Q: The target is a putative cold-shock DNA-binding protein: MFRLNADQGLKGLFIYTIFYFFMATGKVKWFNTQKGFGFIVQEDNKDLFVHFKDVLGGIESLKENDIVEFEVAEGRKGLQAVNVKKV

The starting binder is a nanobody: EVQLVESGGGLVQPGGSLRLSCAASGFNFEVKYMSWVRQAPGKGLEWVATIFPNGGKTDYVDSVQGRFTISRDNAKKSLYLQMNSLRAEDTAVYYCARVLKGRSLHLVKITKRGQGTLVTVSS

Modelled complex:
């Protein structure tokens, strides 16, 4: 499988190829602005928790069916989405 | 089965235009970043362009900026590349690619690509 990993100019720091981070995408299942959290559905059909503090653009920026990009991180109750933004 | 099928390649004179199409099936096209990449004879793959899932933002390799336009139609699960003012150095096999995006639109990892469509720019 070919990987286009050609941008050596990302600060010039290319220590290990395994440290490349690629963004995940998914669709907002629902987001409750009063409770401050919601869920994103990924392609594996698993729901991924998202807290409003991790949404770029604030608590009212996400709506059902919005397409978002995010990183997956370990939270208190398992994996969750962080750095979430509409795309 | 995930499929990407390119079409629209051919022989064209310098300064001409072509429009490439890519039909996607077997995955949720609307949630994916998509790219065009190309491979000139005897060369490695070169990233050409990437487009947001919603179609709202794009980026291009410098050599095609202003001449090529990537677009998508999510309802038709289709990706396009309008190529204008073609040059001999644009001669390549062009591939439609489903990608994961890094920090920038030009930093991509190909997760699927099609068989490609040949574009030859020659007098």
């Amino acid at each position: 499988m070919f990987r286009l990993n050609a941008d050596q100019g990302l600060k010039g720091l290319f220590i290990y190829t395994i440290f490349y981070f690629f963004m995940a995408t998914g669709k907002v299942k629902w987001f409750n602005t009063q409770k401050g959290f919601g869920f994103i559905v990924q392609e594996d059909n698993k729901d991924l928790f998202v807290h409003f503090k991790d949404v770029l653009g604030g608590i009212e920026s996400l709506k059902e069916n919005d397409i978002v990009e995010f990183e997956v991180a370990e939270g208190r109750k398992g994996l969750q989405a962080v750095n979430v933004k509409k795309v | 089965e995930v499929q990407l099928v390119e079409s629209g390649g051919g022989l064209v004179q310098p300064g001409g235009s072509l429009r490439l199409s890519c039909a996607a099936s077997g995955f949720n096209f609307e949630v994916k970043y998509m790219s065009w990449v190309r491979q000139a004879p005897g060369k490695g793959l070169e990233w050409v362009a990437t487009i947001f899932p919603n179609g709202g933002k794009t980026d291009y390799v410098d050599s095609v900026q202003g001449r090529f336009t990537i677009s998508r139609d999510n309802a038709k699960k289709s990706l396009y590349l309008q190529m204008n003012s073609l040059r001999a150095e644009d001669t390549a096999v062009y591939y439609c690619a489903r990608v994961l995006k890094g920090r920038s639109l030009h930093l991509v990892k190909i997760t699927k690509r099609g068989q490609g469509t040949l574009v030859t720019v020659s007098s």

Where do they meet?

A: The binder's CDR1 loop lies against target strand residues Thr25, Lys27, Ile67 and Glu69, and loop residue Glu43. CDR2 meets the target's terminal Val87, while CDR3 reaches its loop at Phe22 and Met23. Numbering is sequential along each chain, not by antibody convention. All structures and mutation effects here are computed, not measured.

Q: Binder Lys101 forms a salt bridge with target Glu69 and a backbone hydrogen bond with Met23; binder Leu107 grazes target Phe22. Any benefit from lysine 101 to arginine with leucine 107 to asparagine?

A: None. It's a large predicted liability, with no reliable pose. Arginine keeps the charge, so its shape or the lost leucine may matter. The starting design remains the parent.

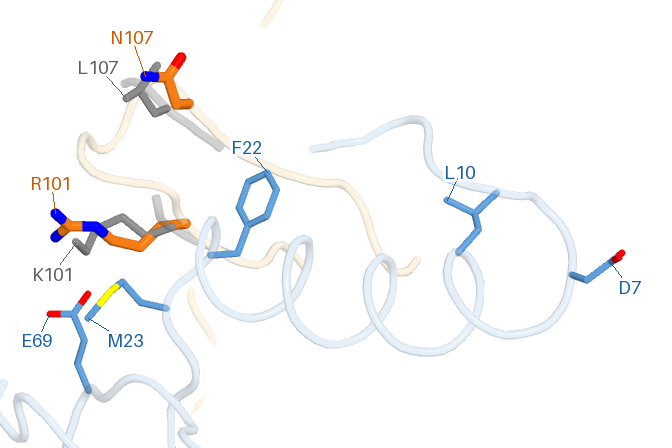
Lysine 101 to arginine and leucine 107 to asparagine, with old side chains gray, new ones orange, and target residues, including Phe22 and Glu69, blue. The close-ups each come from a single predicted structure, whose polar contacts are dashed; the description keeps to bonds found in a majority of the models.

Q: Binder Phe52 rests on target Val87, and binder Val108 brushes target Phe22. What's the effect of phenylalanine 52 to glycine with valine 108 to proline?

A: Negative, in the prediction, and the placement is uncertain. Glycine removes a packing surface and proline restricts the backbone; either could hurt.

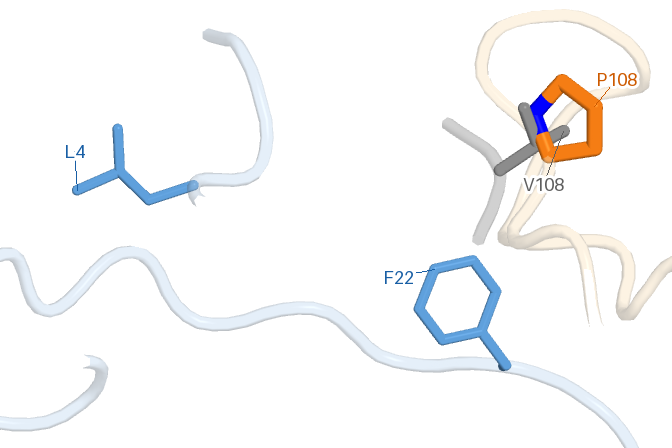
Valine 108 to proline, with target Leu4 and Phe22.

Q: Binder Asn28 skims target Glu43, binder Asn54 hydrogen-bonds to target Val87, and binder Leu100 meets target Phe22. Evaluate asparagine 28 to aspartate, asparagine 54 to tyrosine and leucine 100 to isoleucine: better, worse or equivalent?

A: A far worse predicted binder, without a dependable pose. Aspartate might repel target Glu43, or tyrosine might crowd the target's end.

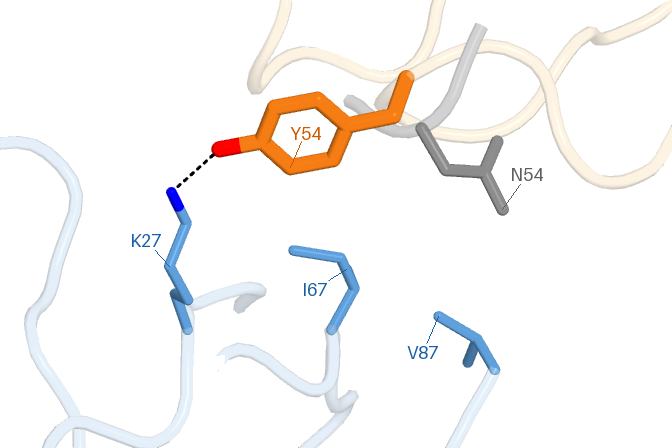
Asparagine 54 to tyrosine, with target Ile67 and Val87.

Q: Binder Lys32 pairs with target Glu43, near binder Asn28, and binder Pro53 sits against target Ile67 and Val87. Any gain from asparagine 28 to arginine, lysine 32 to histidine and proline 53 to valine?

A: None. Predicted binding falls, and no clear pose emerges. Mostly neutral histidine probably weakens the salt bridge, while valine may loosen the loop.

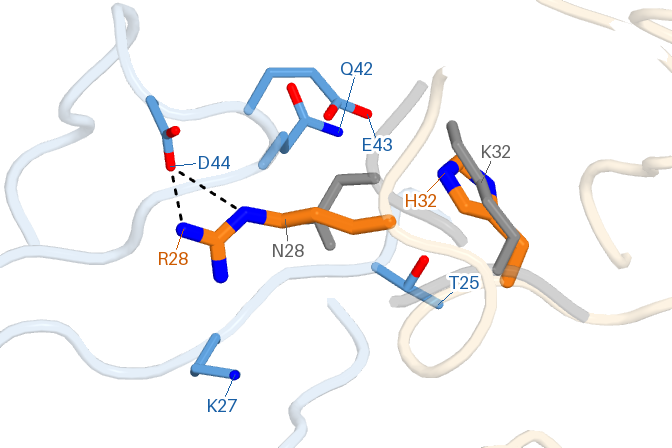
Asparagine 28 to arginine and lysine 32 to histidine, with target Lys27 and Glu43.

Q: Unlike Pro53, the binder's His106 and Ile110 have no steady target contact. What do proline 53 to tryptophan, histidine 106 to lysine and isoleucine 110 to tyrosine do?

A: The computed effect is strongly negative, with the contacts unresolved. Tryptophan may be too bulky for proline's place beside target Ile67, though it isn't tested alone.

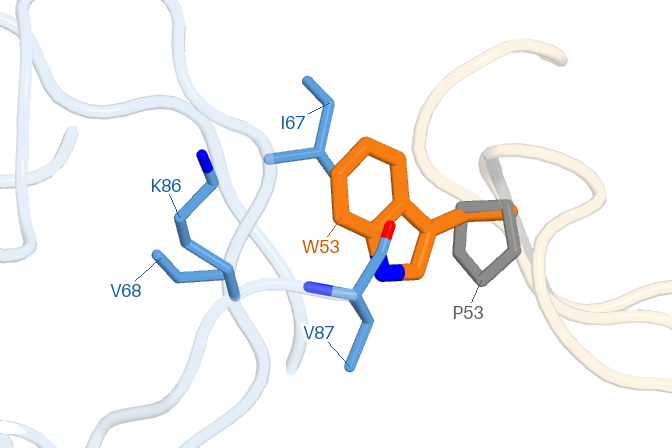
Proline 53 to tryptophan, overlaid on the parent's pose, with target Ile67 and Val87.

Q: Back to the binder lysine that pairs with target Glu69. How does lysine 101 to threonine compare, together with threonine 111 to valine at a position lacking steady contact?

A: Far worse, as modelled, and the mutant can't be placed reliably. Short, neutral threonine cannot form the salt bridge, a plausible cause.

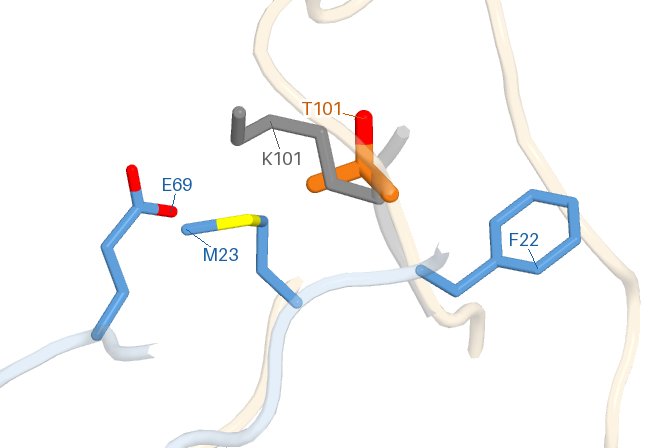
Lysine 101 to threonine, overlaid on the parent's pose, with target Met23 and Glu69.

Q: Binder Val31 touches target Ile67 and makes a backbone hydrogen bond to Thr25. Binder Tyr33 lies on target Thr25 and hydrogen-bonds to Glu69. Any benefit from valine 31 to isoleucine with tyrosine 33 to aspartate?

A: None. A large loss is predicted, with no settled pose. Aspartate removes the ring and would probably repel target Glu69.

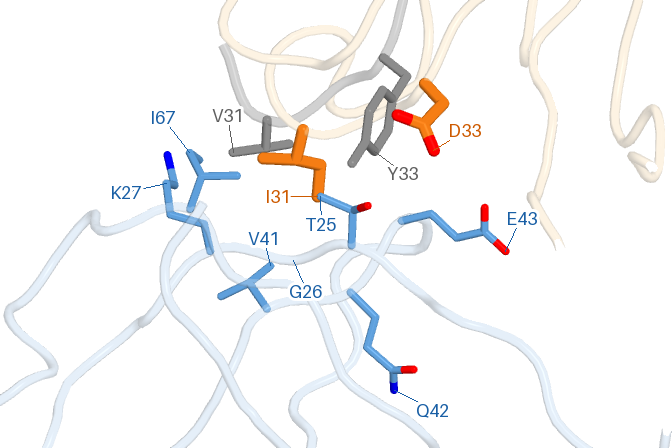
Valine 31 to isoleucine and tyrosine 33 to aspartate, with target Thr25 and Ile67.

Q: Binder Val31, Phe52 and Lys109 lean on target Ile67, Val87 and Phe22, respectively. What's the effect of valine 31 to asparagine, phenylalanine 52 to isoleucine and lysine 109 to aspartate?

A: Strongly negative, by prediction. The geometry is uncertain, but short polar groups seem poor replacements for valine and lysine's hydrocarbon stem against nonpolar partners.

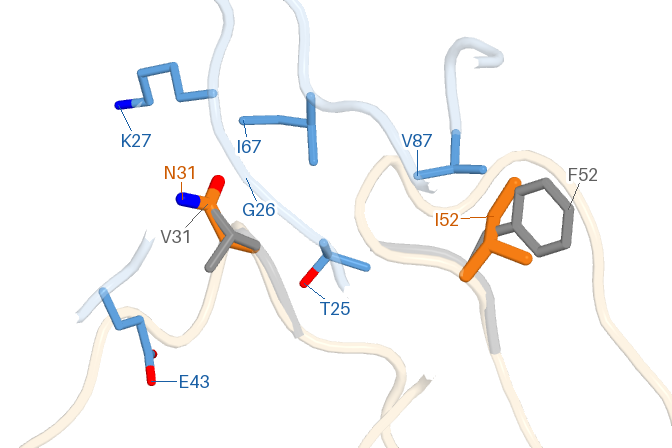
Valine 31 to asparagine and phenylalanine 52 to isoleucine, overlaid on the parent's pose, with target Ile67 and Val87.

Q: Evaluate tyrosine 33 to phenylalanine with leucine 107 to valine. The tyrosine bonds to target Glu69, and the leucine just reaches target Phe22.

A: A worse predicted binder, lacking a trustworthy pose. Phenylalanine keeps the ring without the hydroxyl, suggesting that the hydrogen bond matters, although the shorter valine could contribute.

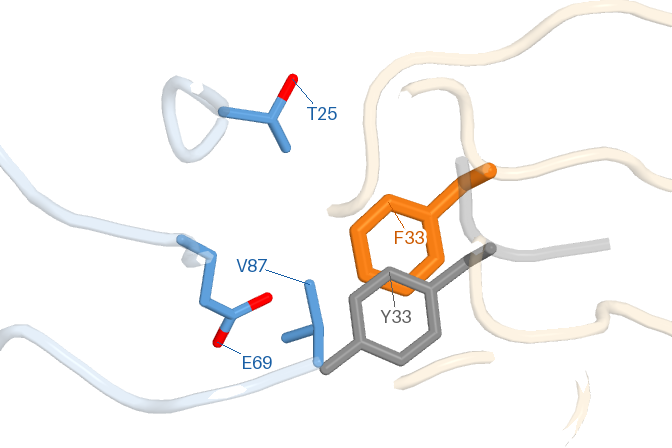
Tyrosine 33 to phenylalanine, with target Thr25 and Glu69.

Q: Binder Tyr33 and Lys101 share target Glu69, while binder His106 has no regular partner. Any advantage in tyrosine 33 to tryptophan, lysine 101 to arginine and histidine 106 to arginine?

A: None. Expected binding drops sharply, and the arrangement is unclear. Enlarging both partners of target Glu69 may spoil their fit around it.

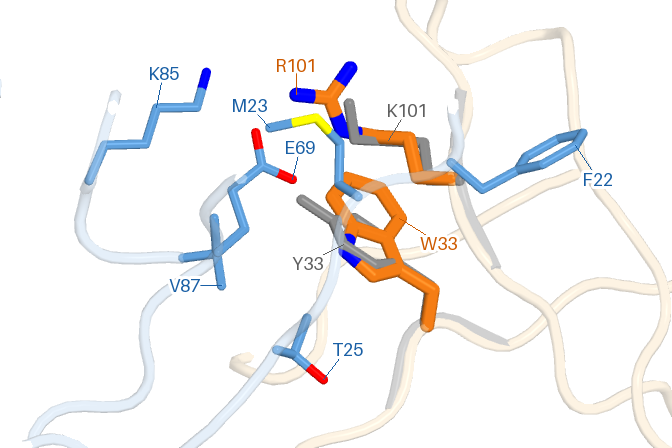
Lysine 101 to arginine and tyrosine 33 to tryptophan, overlaid on the parent's pose, with target Thr25 and Glu69.

Q: What's the effect of tyrosine 33 to tryptophan with phenylalanine 52 to methionine, replacing the rings against target Thr25 and Val87?

A: Very negative in the prediction, with no firm placement. Both mutants carrying Trp33 fare badly, hinting that aromatic character isn't enough, but neither isolates it.

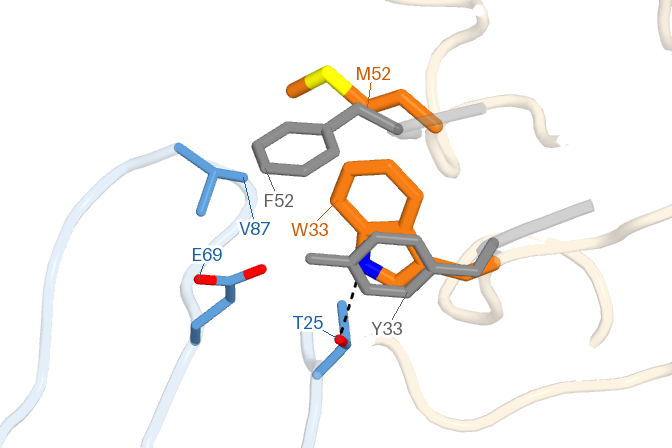
Tyrosine 33 to tryptophan and phenylalanine 52 to methionine, with target Thr25, Glu69 and Val87.

Q: Binder Met34 lacks steady contact, while binder Phe52 and Lys109 meet target Val87 and Phe22. How do methionine 34 to leucine, phenylalanine 52 to leucine and lysine 109 to arginine compare with the parent?

A: Worse, as computed. These are conservative mutations, and without a credible pose the contacts can't explain the loss.

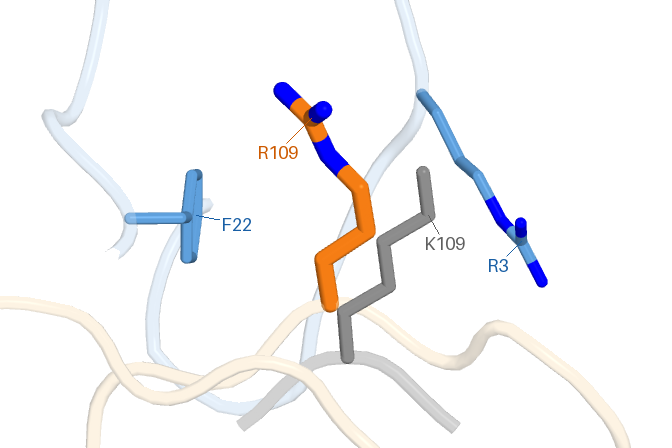
Lysine 109 to arginine, with target Arg3 and Phe22.

Q: Binder Asn28 and Leu107 lightly touch target Glu43 and Phe22; binder Asn54 both presses against and hydrogen-bonds to target Val87. Any benefit from asparagine 28 to phenylalanine, asparagine 54 to serine and leucine 107 to isoleucine?

A: Yes, a large predicted benefit, and this mutant becomes the parent. The pose shifts. Binder Phe28 lies against target Glu43 and makes a backbone hydrogen bond to it. Binder Ser54 keeps the hydrogen bonds to target Val87 without the packing, and binder Ile107 settles on target Tyr20.

Elsewhere, binder Tyr33 gains contact with target Val87, and binder Lys32 loses its packing against target Glu43. Added nonpolar contact and a smaller residue at the target's end may improve the fit, but no single mutation can take the credit.

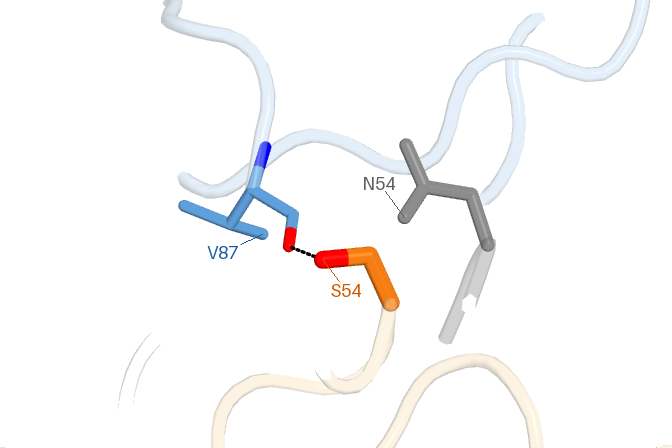
Asparagine 54 to serine, with target Val87.

Q: In this parent, binder His106 touches target Lys11, and binder Lys101 still engages target Met23 and Glu69. What's the effect of lysine 101 to valine with histidine 106 to aspartate?

A: Negative, as predicted, so the parent stays. In a shifted pose, binder Val101 keeps the backbone bond to target Met23 and meets Phe2, while binder Asp106 bonds backbone to backbone with target Arg3. Binder Trp47 picks up target Phe2 and Leu4, and binder Phe28 reaches target Lys27, but binder Tyr33 leaves target Val87. The new contacts apparently don't repay the losses, notably the salt bridge to target Glu69.

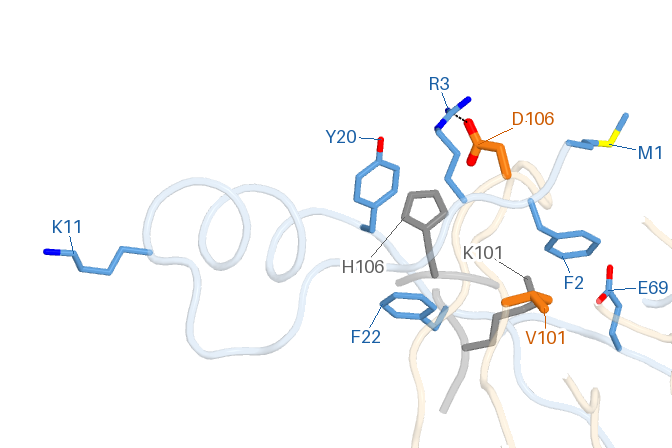
Lysine 101 to valine and histidine 106 to aspartate, with target Phe2, Arg3, Lys11 and Glu69.

Q: Binder Val31 and Ile107 cover target Ile67 and Tyr20, and binder Tyr33 contacts target Thr25, Glu69 and Val87. Evaluate valine 31 to glutamate, tyrosine 33 to lysine and isoleucine 107 to glycine.

A: A far worse predicted binder, with no convincing pose. Putting charges at packing positions and deleting the isoleucine side chain probably strips away useful nonpolar contact.

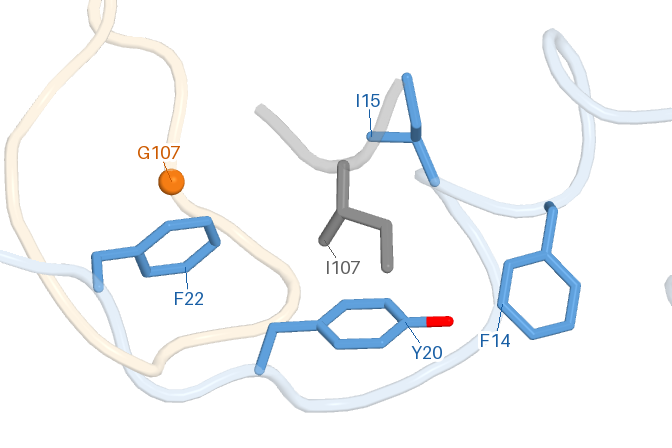
Isoleucine 107 to glycine, overlaid on the parent's pose, with target Tyr20 and Phe22.

Q: Binder Phe28 and Tyr33 contact target Glu43 and Glu69. Any benefit from phenylalanine 28 to lysine with tyrosine 33 to arginine?

A: None. It's a major predicted liability, and the pose is undetermined. Positive charges look complementary to glutamates, but these flexible chains may not replace the rings' packing.

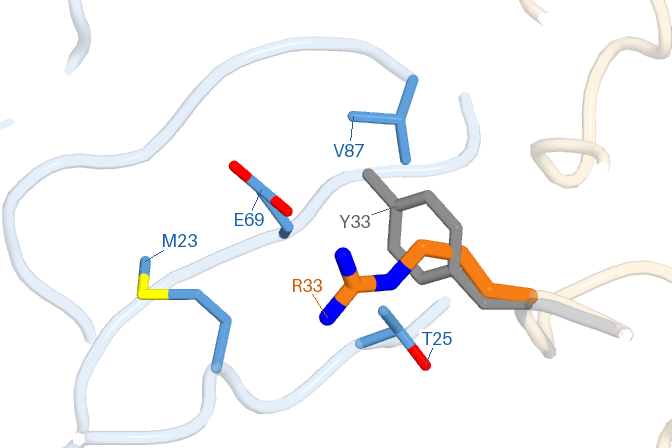
Tyrosine 33 to arginine, overlaid on the parent's pose, with target Thr25 and Glu69.

Q: Binder Phe52 rests against target Val87, and binder Val108 scarcely reaches target Phe22. What's the effect of phenylalanine 52 to tyrosine with valine 108 to glutamine?

A: Positive, in the prediction, and both mutations join the parent. As the pose shifts, binder Tyr52 stays on target Val87 and binder Gln108 bonds backbone to backbone with target Arg3. Binder Phe28 and Glu30 gain packing against target Lys27, and binder Ile107 against target Phe22. The new bond doesn't use glutamine's side chain, so the gain may reflect a better overall seating, due to either mutation or both.

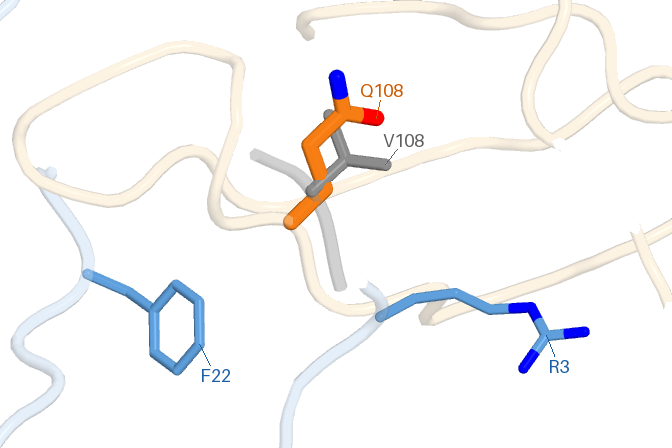
Valine 108 to glutamine, with the previous parent overlaid on the new pose beside target Arg3 and Phe22.

Q: Binder Ile107 now spans target Tyr20 and Phe22, while binder Ile110 has no lasting contact. Is isoleucine 107 to phenylalanine with isoleucine 110 to glutamine better, worse or equivalent?

A: Far worse by prediction, with no reliable placement, so neither is kept. A rigid ring may not fit beside the target's aromatics, or glutamine may unsettle CDR3.

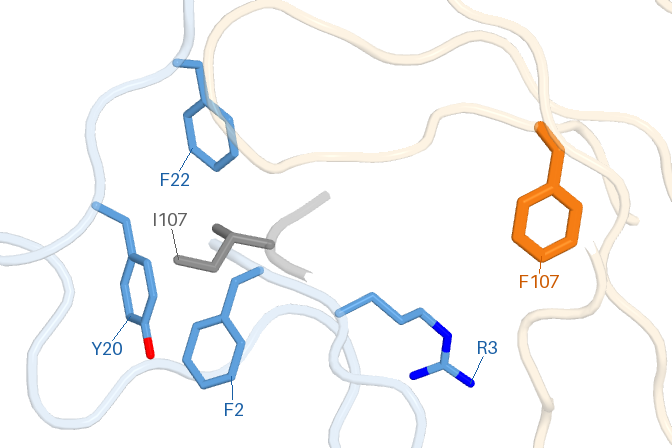
Isoleucine 107 to phenylalanine, overlaid on the parent's pose, with target Tyr20 and Phe22.

Q: Which design ranks highest overall?

A: The one carrying Phe28, Tyr52, Ser54, Ile107 and Gln108: EVQLVESGGGLVQPGGSLRLSCAASGFFFEVKYMSWVRQAPGKGLEWVATIYPSGGKTDYVDSVQGRFTISRDNAKKSLYLQMNSLRAEDTAVYYCARVLKGRSLHIQKITKRGQGTLVTVSS

Its predicted binding is far better than the starting design's, though confidence in the modelled interface is only moderate.

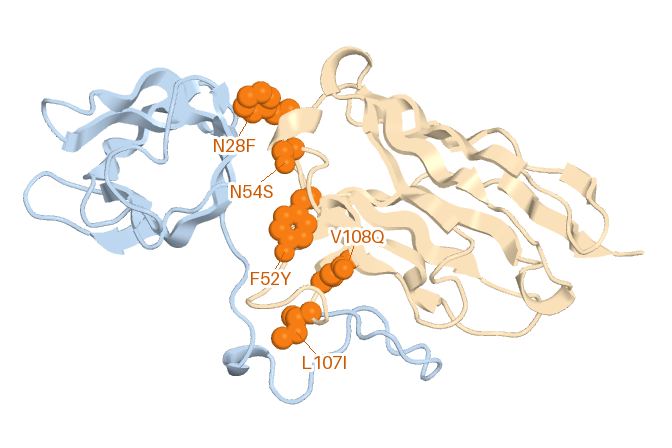
The whole final complex, with the target pale blue, the binder pale orange and side chains that differ from the start as orange spheres.

Q: What does this target want from a binder?

A: The predictions favor binder Tyr33 and Lys101 around target Glu69, supplying a hydroxyl-bearing ring and a positive charge. Every mutant altering either ranks lower, though always with other mutations present. The best design also keeps salt bridges from binder Glu30 and Lys32 to target Lys27 and Glu43, with binder Phe28 lying against both target residues.

At target Ile67 and Val87, the favored binder side chains are compact Val31 and Pro53, an aromatic ring at 52, and a small hydrogen-bonding residue at 54. Target Tyr20 and Phe22 appear to suit the aliphatic surface offered by binder Leu100, Ile107 and the stem of Lys109, with backbone bonds to target Met23 and Arg3 nearby.

With the same caution about combined mutations, the predictions argue against bulky rings at binder positions 53, 54 and 107, charged residues at 31 and 33, and even similar-looking replacements for Tyr33 or Lys101.